# Reading edits to a nanobody that targets an MmcQ/YjbR family DNA-binding protein

The target is an MmcQ/YjbR family DNA-binding protein from Candidatus Saccharibacteria bacterium.

Target sequence: MTQETIETWLASWPNTWLDFPYGKDIAVYKFGDKDTEDGKLFALVERGSVPVRLSLRSDPQLAVLLREKYETILPAKNLNKKYWNTIICSGQLDEEALKDLIRHAYQEVQK

Starting nanobody sequence: QVQLVETGGGLVQPGGSLKLSCAASGSIRRALLVGWYRQAPGKQRELVATMELGGRTYSEDSVKGRFTISRDNAKNTVYLQMNSLKPEDTAVYYCNAALGPKPDDQYWGQGTQVTVSS

Structure prediction before any mutation:
């Protein structure tokens, strides 16, 4: 699974935009009005990591279940761990699972 | 490198209010997360409230409805408005800012004491 594939899926949603507040190696995906700085963060990609690290917003109950089920899903550092996981994209989660988690993150940011 | 300095702590009676301030020596406008933690004597430091990049806030259940985090980007300052204070809120309150996703991106203040007592 490549960074390009992950970010293609992240960029596919309506009213999303990409920003680099921490440099080109850290891609931040936001939902909302691009004309403001109030866009809601739903995904963060550490492009410089090998494997790529994907942080996703999640329902808090699901976030706990995912960490218990998958060794590569960790509480996100530097984000609210109740609502955020970091996925080490090493192949433990297959393509369909990652797409589902990305969709879930987008749905969560709509609330 | 950013330095964080908390002010506004003190002694207050139950039911009272305090507003804590956390002044940053550099820009925190695009911080990934800013927040307030507290530590009572003999207890572990616990999360109180946070604000994400983009302004979404969170408050722990024990303070929800009573404490409000806010930010003034022009002043590089994060606030914690604390209302309906209880003796259980007695602790040292720490400001935290994560300026990016890596462990070295976190900064902590030295804390300000809040004491709720009659």
């Amino acid at each position: 699974m490549t960074q390009e594939t992950i970010e293609t899926w992240l960029a596919s949603w309506p009213n999303t935009w990409l920003d680099f507040p921490y440099g080109k190696d850290i891609a931040v995906y936001k939902f909302g009005d691009k004309d403001t700085e109030d866009g809601k963060l739903f995904a963060l990609v550490e492009r410089g990591s090998v494997p790529v690290r994907l942080s996703l917003r999640s329902d808090p109950q699901l976030a706990v279940l995912l960490r218990e089920k998958y060794e590569t899903i960790l509480p996100a550092k530097n984000l609210n761990k109740k609502y955020w996981n970091t996925i080490i994209c090493s192949g433990q989660l297959d393509e369909e699972a990652l797409k589902d988690l990305i969709r879930h993150a987008y749905q969560e940011v709509q609330k | 490198q950013v330095q964080l300095v908390e002010t506004g702590g003190g002694l207050v009676q139950p039911g009272g209010s305090l507003k804590l301030s956390c002044a940053a020596s550099g820009s925190i406008r695009r911080a990934l997360l800013v927040g307030w933690y507290r530590q009572a004597p003999g207890k572990q430091r616990e999360l109180v409230a946070t604000m994400e990049l983009g302004g979404r806030t969170y408050s722990e259940d024990s303070v929800k409805g009573r404490f409000t985090i806010s930010r003034d980007n022009a002043k590089n300052t994060v606030y914690l408005q604390m209302n309906s204070l209880k003796p259980e809120d007695t602790a040292v309150y720490y400001c935290n800012a994560a300026l990016g996703p890596k462990p070295d991106d976190q900064y902590w203040g030295q804390g300000t004491q809040v004491t709720v007592s009659s």

Every structure and every outcome below is computed, read from how well a model rates the interface, and none has been measured.

1. Take the starting nanobody as the baseline and count residues straight along each chain. Following arginine 30 to serine and alanine 31 to leucine in CDR1, with proline 101 to valine in CDR3, how does the binder compare with the baseline in its binding to the target? It is predicted to bind worse, so the baseline stays. Arg30 forms a salt bridge with the target's Asp19 and lies against its Pro21; Ser30 keeps only a backbone hydrogen bond to Tyr22. Residue 31 just grazes Tyr22 either way. Val101 gives up Tyr22, gains Glu46, and still hydrogen-bonds to Asn78 through its backbone. Serine's small side chain may be part of the cost, but the three edits can't be separated.

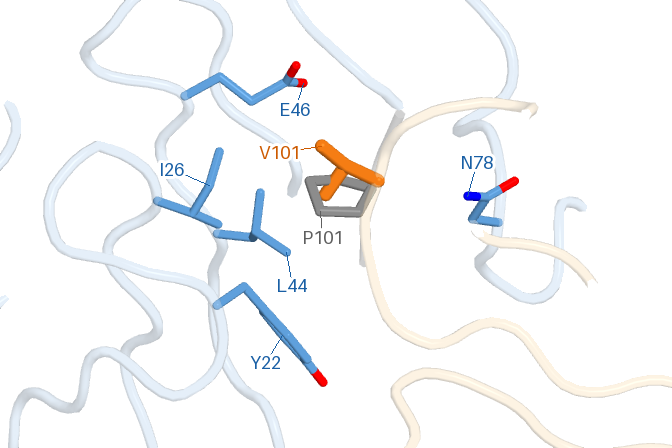
Proline 101 to valine, with the old side chain in gray, the new one in orange and the target's Tyr22, Ile26, Leu44, Glu46 and Asn78 in blue. Only one of the repeated predictions is pictured each time, with dashes for its possible hydrogen bonds; the description keeps to bonds found in a majority of the models.

2. I'd be much obliged if you could tell me whether leucine 53 to threonine plus glycine 54 to valine, both in CDR2, improves the affinity of this binder for the target. No, predicted affinity drops by a wide margin, and the baseline is unchanged. Leu53 rests on the target's Lys30, whereas Thr53 only brushes Tyr22. Val54 does find Lys40, which Gly54 doesn't reach. In CDR1, Arg30 loses Pro21 and Leu32 loses its backbone hydrogen bond to Tyr22. Threonine is smaller and more polar than leucine, which may explain the lost contact with Lys30.

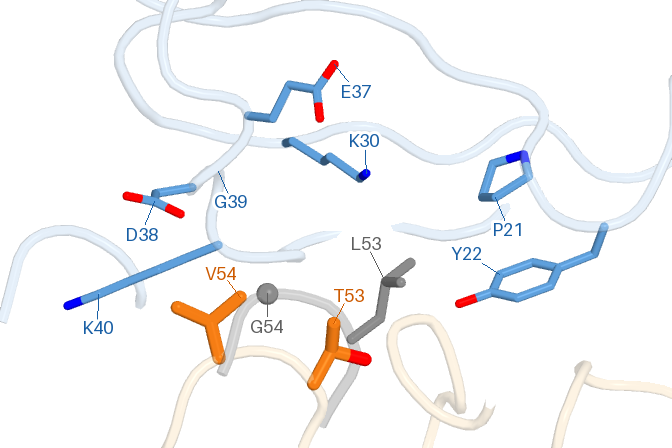
Leucine 53 to threonine and glycine 54 to valine, near the target's Pro21, Tyr22, Lys30, Glu37, Asp38, Gly39 and Lys40.

3. Does leucine 99 to glycine, in CDR3, compromise binding relative to the baseline? Yes, the prediction is far worse, and the edit is dropped. Leu99 has only a glancing contact with the target's Tyr22, and with Gly99 the model no longer settles on a reliable placement. So slight a contact doesn't account for so large a loss. Perhaps the loop needs some bulk here, since glycine has no side chain to offer.

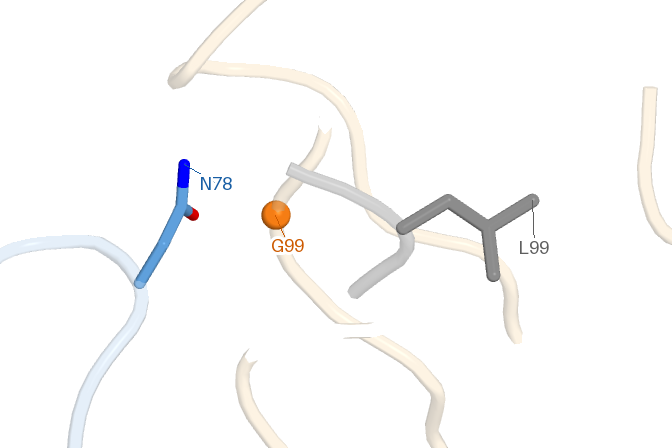
Leucine 99 to glycine, with the target's Asn78.

4. Sort this variant into one of three bins, stronger binder, weaker binder or no change: arginine 29 to glutamate in CDR1, with leucine 53 to valine and tyrosine 58 to phenylalanine in CDR2. Weaker binder, by a large predicted margin, so the baseline holds. Arg29 makes a salt bridge with the target's Glu37; Glu29 sets two negative charges near each other, a likely part of the problem. Val53 loses Lys30 for light touches on Tyr22, Gly39 and Leu41. Phe58 keeps Tyr83 but not Lys82. Arg30 also loses Pro21, and Leu32 its backbone hydrogen bond to Tyr22. No single edit can take the blame.

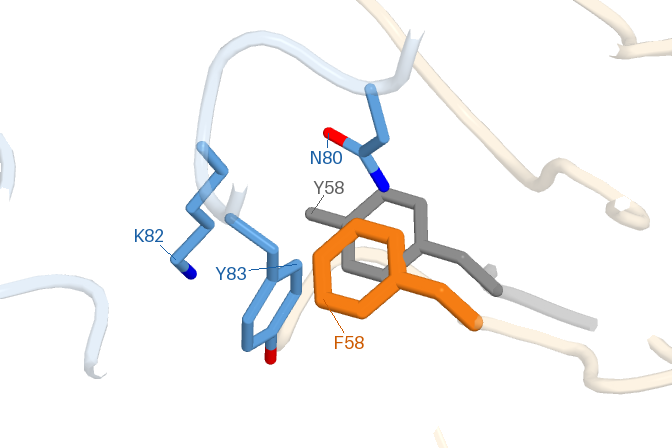
Tyrosine 58 to phenylalanine, beside the target's Asn80, Lys82 and Tyr83.

5. Does arginine 30 to isoleucine, in CDR1, do anything to binding at all? Not really; it is predicted to be about neutral, and the baseline is kept. The salt bridge with the target's Asp19 disappears, yet Ile30 still covers Pro21, adds contact with Tyr22 and keeps the backbone hydrogen bond there. The greasy contact may make up for the lost charge pair.

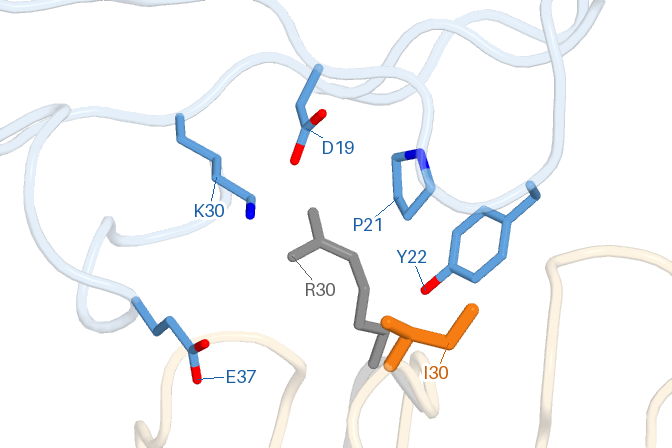
Arginine 30 to isoleucine, among the target's Asp19, Pro21, Tyr22, Lys30 and Glu37.

6. Following leucine 33 to methionine in CDR1 and glutamate 52 to isoleucine in CDR2, how does the binder compare with the baseline? It is predicted to bind far worse, and neither edit is carried forward. Leu33 sits against the target's Asn78 and Leu79, while Glu52 pairs with Arg57 and hydrogen-bonds to Trp84. The variant has no dependable modelled pose, so its new contacts can't be read. Isoleucine has no charge to answer Arg57, a plausible cause, though the methionine edit came along with it.

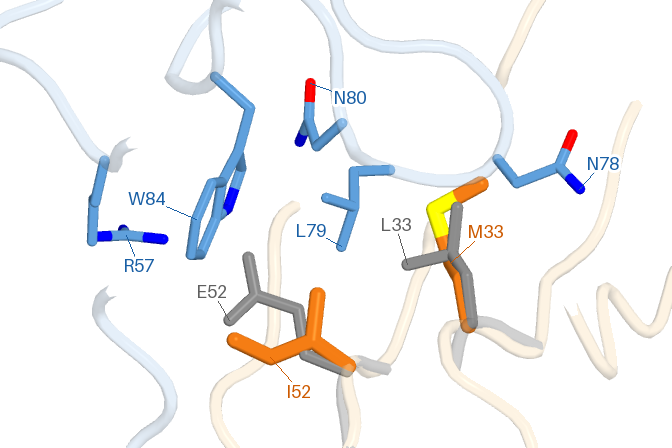
Leucine 33 to methionine and glutamate 52 to isoleucine, laid onto the earlier design's pose, with the target's Arg57, Asn78, Leu79, Asn80 and Trp84.

7. I'd be much obliged if you could tell me whether leucine 32 to arginine, in CDR1, improves affinity. No, predicted affinity falls steeply, and the baseline stands. Leu32 nestles among the target's Tyr22, Leu44, Asn78 and Leu79, with a backbone hydrogen bond to Tyr22. Arg32 leaves the model without a trustworthy pose. A long, charged side chain probably suits this largely greasy patch badly, and here the edit stands alone.

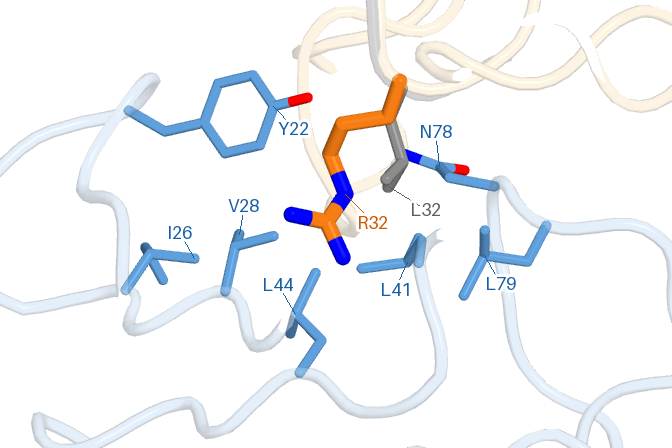
Leucine 32 to arginine, laid onto the earlier design's pose, with the target's Tyr22, Ile26, Val28, Leu41, Leu44, Asn78 and Leu79.

8. Does the trio of leucine 33 to tryptophan in CDR1, arginine 56 to tyrosine in CDR2 and alanine 98 to leucine in CDR3 compromise binding? Yes, severely, by the model's prediction, so the baseline remains. Leu33 and Ala98 both lie against the target's Asn78, and Leu33 also meets Leu79. Arg56 touches Arg57, with like charges close by on Lys40 and Arg57. None of the new residues is placed with confidence. Added bulk at 33 and 98 may crowd the interface, but the trio hides which edit matters.

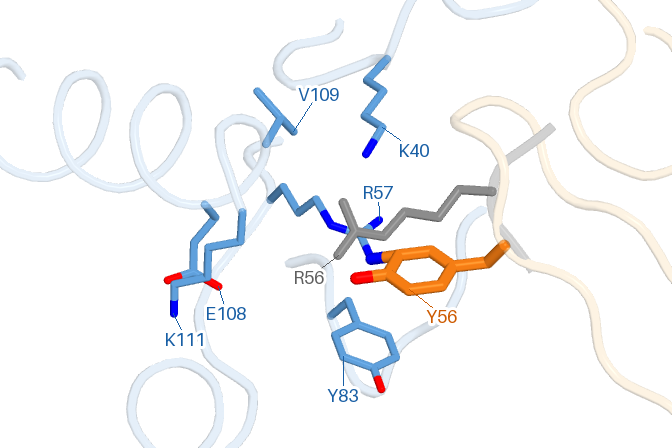
Arginine 56 to tyrosine, near the target's Lys40, Arg57, Tyr83, Glu108, Val109 and Lys111.

9. Which bin suits arginine 29 to lysine in CDR1, arginine 56 to tryptophan in CDR2 and alanine 98 to leucine in CDR3: stronger, weaker or no change? Weaker, and far so in the prediction; the baseline is untouched. Lysine keeps the positive charge that Arg29 offers the target's Glu37, so charge alone is an unlikely culprit. Once again the pose is unreliable. Leucine 98 also appeared in the previous variant, and its extra size beside Asn78 is a suspect, not a proven cause.

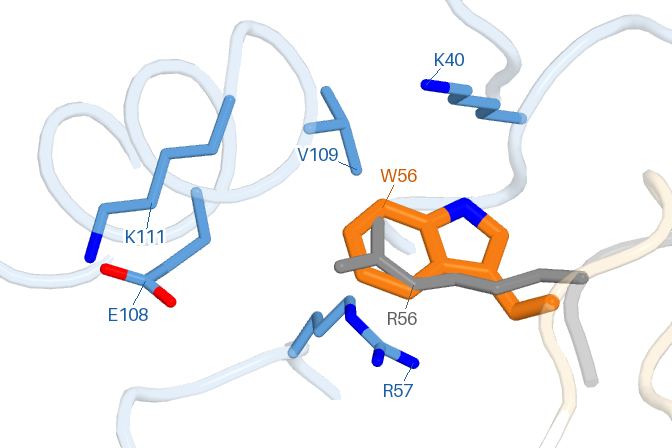
Arginine 56 to tryptophan, near the target's Lys40, Arg57, Glu108, Val109 and Lys111.

10. Does tyrosine 58 to aspartate, in CDR2, do anything to binding? Yes, it is predicted to strengthen it, and this variant becomes the new baseline. Tyr58 lies against the target's Lys82 and Tyr83. Asp58 keeps Tyr83, hydrogen-bonds to Asn80 and Tyr83, and forms a salt bridge with Lys82. Thr50 also gains a hydrogen bond to Asn80, though Lys64 now sits near the like-charged Lys82. A negative charge beside a lysine is a natural match, and no other edit shares the credit.

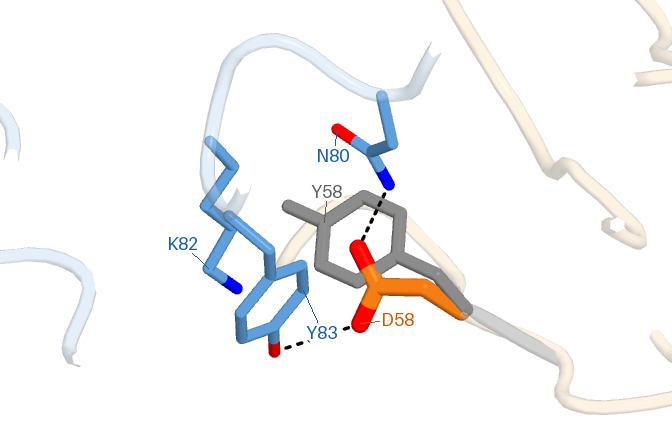
Tyrosine 58 to aspartate, facing the target's Asn80, Lys82 and Tyr83.

11. Following three CDR3 edits, glycine 100 to serine, proline 101 to phenylalanine and aspartate 105 to tyrosine, how does the binder compare with the new baseline? It is predicted to bind far worse, and the edits are set aside. Residues 100 and 101 keep their backbone hydrogen bonds to the target's Asn78. Phe101 trades Tyr22 and Ile26 for Glu46 and Leu79, and Tyr105 has no lasting contact. Leu32 loses Leu44, and Gln106 no longer rests on Asn78. Phenylalanine's size may push neighbors aside, but the edits came together.

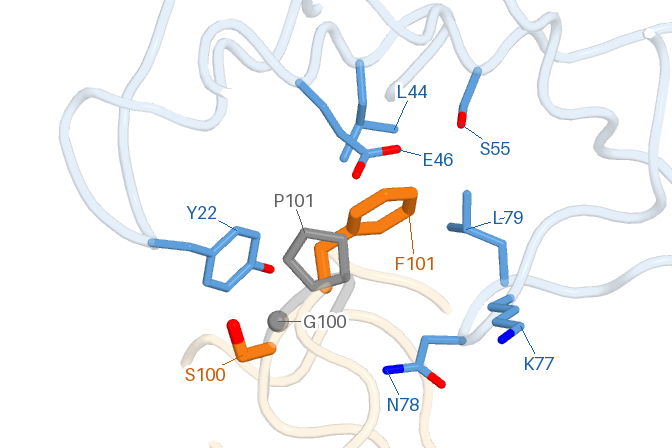
Glycine 100 to serine and proline 101 to phenylalanine, with the target's Tyr22, Leu44, Glu46, Ser55, Lys77, Asn78 and Leu79.

12. I'd be much obliged if you could tell me whether lysine 102 to arginine, in CDR3, improves affinity. No, predicted affinity is steady, and the baseline keeps its lysine. Both residues hydrogen-bond to the target's Asn78 through the backbone, and both side chains are positive, so little change is unsurprising.

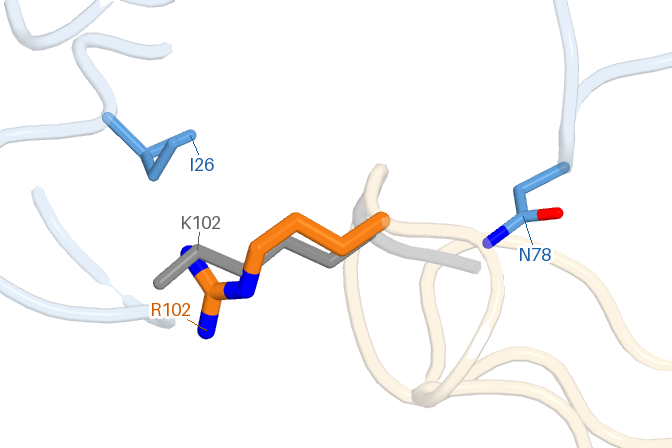
Lysine 102 to arginine, near the target's Ile26 and Asn78.

13. Does arginine 30 to asparagine in CDR1, with arginine 56 to isoleucine in CDR2, compromise binding? No, it is a predicted improvement, and both edits join the baseline. Asn30 keeps what Arg30 has in this baseline, the target's Pro21 and a backbone hydrogen bond to Tyr22. Ile56 lies along Lys40 and Arg57 without adding a positive charge beside them, which may help. Leu32 loses its backbone hydrogen bond to Tyr22. How the gain divides between the two edits is unknown.

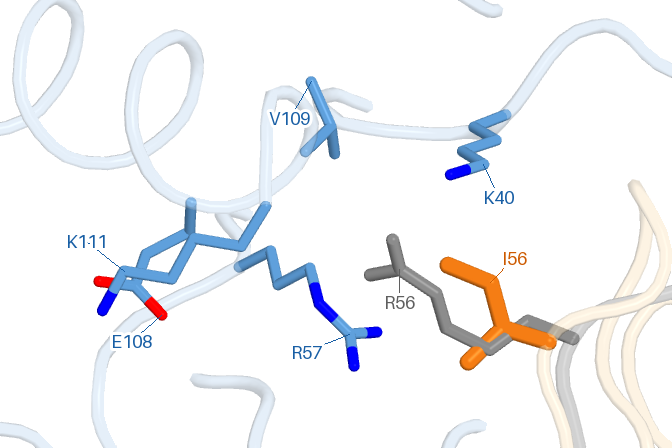
Arginine 56 to isoleucine, near the target's Lys40, Arg57, Glu108, Val109 and Lys111.

14. Stronger, weaker or no change: where does glutamine 106 to aspartate, in CDR3, belong? No change, or close to it, in the prediction, and the baseline stays put. Gln106 hydrogen-bonds to the target's Asn78 and rests on it, while the shorter Asp106 only skims it. That contact seems to carry little weight.

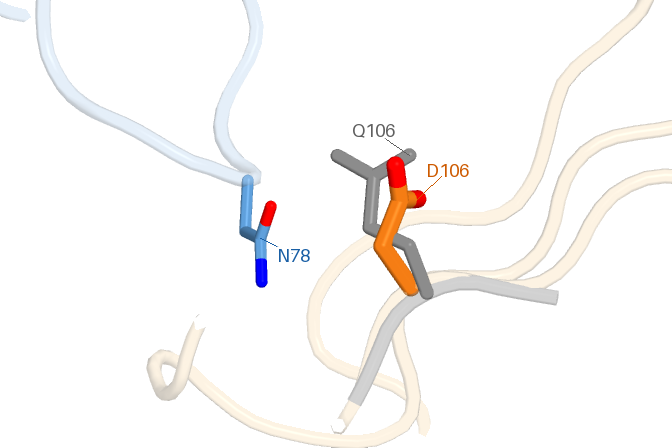
Glutamine 106 to aspartate, beside the target's Asn78.

15. Does glutamine 106 to threonine do anything to binding? Not really; the model again predicts about the same, and glutamine remains in the baseline. Thr106 keeps the hydrogen bond to the target's Asn78 but loses the broader contact, perhaps because it is smaller.

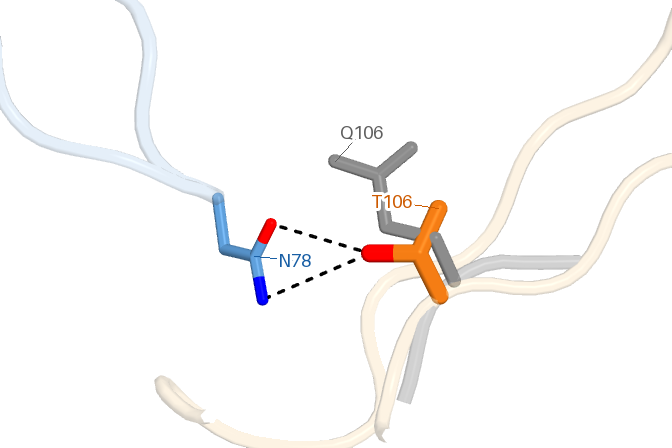
Glutamine 106 to threonine, beside the target's Asn78.

16. Following isoleucine 56 to leucine in CDR2, with lysine 102 to arginine and glutamine 106 to glutamate in CDR3, how does the binder compare? It is predicted to bind comparably, so none of the three is kept. Leu56 holds the target's Lys40 but not Arg57. Arg102 adds a side-chain hydrogen bond to the backbone of Tyr22, and Glu106 barely meets Asn78. Small gains and losses may cancel.

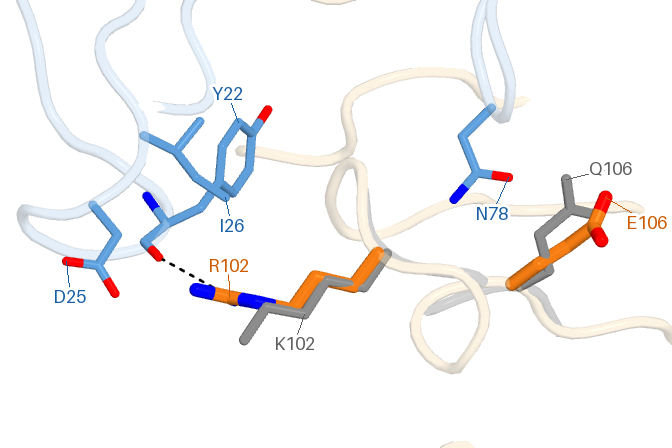
Lysine 102 to arginine and glutamine 106 to glutamate, with the target's Tyr22, Asp25, Ile26 and Asn78.

17. I'd be much obliged if you could tell me whether three CDR3 edits, leucine 99 to phenylalanine, lysine 102 to arginine and glutamine 106 to aspartate, improve affinity. Yes, predicted affinity improves, and all three enter the baseline. Phe99 touches the target's Tyr22 as lightly as Leu99 does. Arg102 now reaches Ile26, and Asp106 rests on Asn78. Leu32 regains its backbone hydrogen bond to Tyr22, while Pro101 swaps Tyr22 for Glu46. The edits at 102 and 106 were each about neutral alone, so phenylalanine or the combination may matter, but the contacts don't settle it.

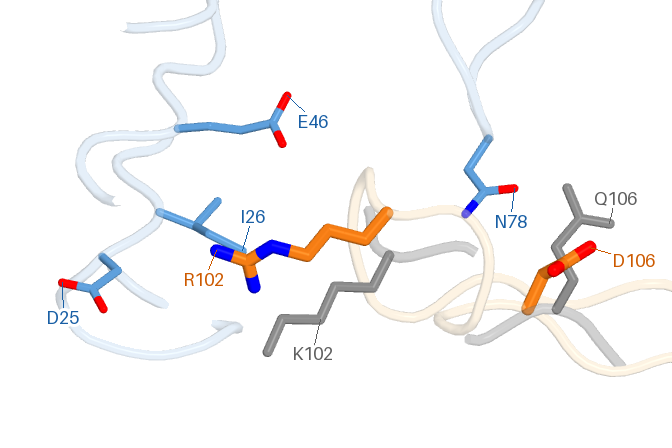
Lysine 102 to arginine and glutamine 106 to aspartate, with the target's Asp25, Ile26, Glu46 and Asn78.

18. Does the set of alanine 31 to leucine and leucine 32 to isoleucine in CDR1, with aspartate 58 to proline in CDR2, compromise binding? Yes, the prediction is far worse, and the baseline stands. Pro58 still lies against the target's Tyr83 but loses the hydrogen bonds to Asn80 and Tyr83, as expected when a nonpolar side chain replaces a charged one. Ile32 loses Leu44, Asn78 and the backbone hydrogen bond to Tyr22. Thr50 loses Asn80, and Leu53 loses Lys30. New contacts from Leu33 and Glu52 to Asn80 don't rescue it, and the edits can't be ranked.

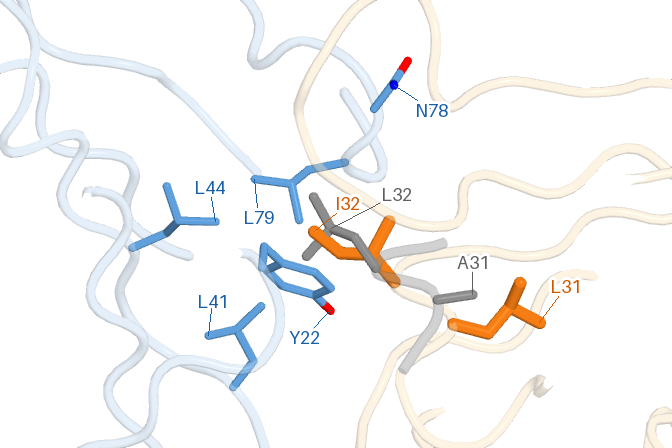
Alanine 31 to leucine and leucine 32 to isoleucine, with the target's Tyr22, Leu41, Leu44, Asn78 and Leu79.

The overall best is the variant from paragraph 17, predicted to bind far better than the starting nanobody. It carries asparagine 30, isoleucine 56, aspartate 58, phenylalanine 99, arginine 102 and aspartate 106.

Final nanobody sequence: QVQLVETGGGLVQPGGSLKLSCAASGSIRNALLVGWYRQAPGKQRELVATMELGGITDSEDSVKGRFTISRDNAKNTVYLQMNSLKPEDTAVYYCNAAFGPRPDDDYWGQGTQVTVSS

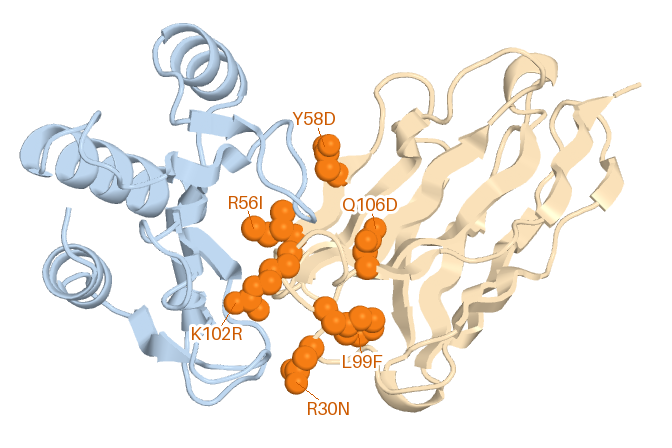
The whole final complex, with the target in pale blue, the binder in pale orange and the side chains that differ from the start as orange spheres.

What does this target want from a binder? The predictions favor a greasy side chain at 32, against the target's Tyr22, Leu44 and Leu79, and arginine there is the clearest thing to avoid. They favor aspartate at 58, near Asn80, Lys82 and Tyr83. At 56, isoleucine beside Lys40 and Arg57 came with a gain, though asparagine 30 arrived with it; position 30 itself also accepts isoleucine. Arg29 opposite Glu37, Glu52 opposite Arg57 and Leu53 on Lys30 look worth keeping, though every edit tested there came with others. In CDR3, the backbone of residues 100 to 102 lines up with Asn78, and position 102 takes lysine or arginine. Position 106 is forgiving. Glycine at 99 is best avoided, while phenylalanine there belongs to a winning set. Leucine at 98 and phenylalanine at 101 appear only in variants predicted to be much weaker, so extra bulk at either place calls for caution, not a firm rule.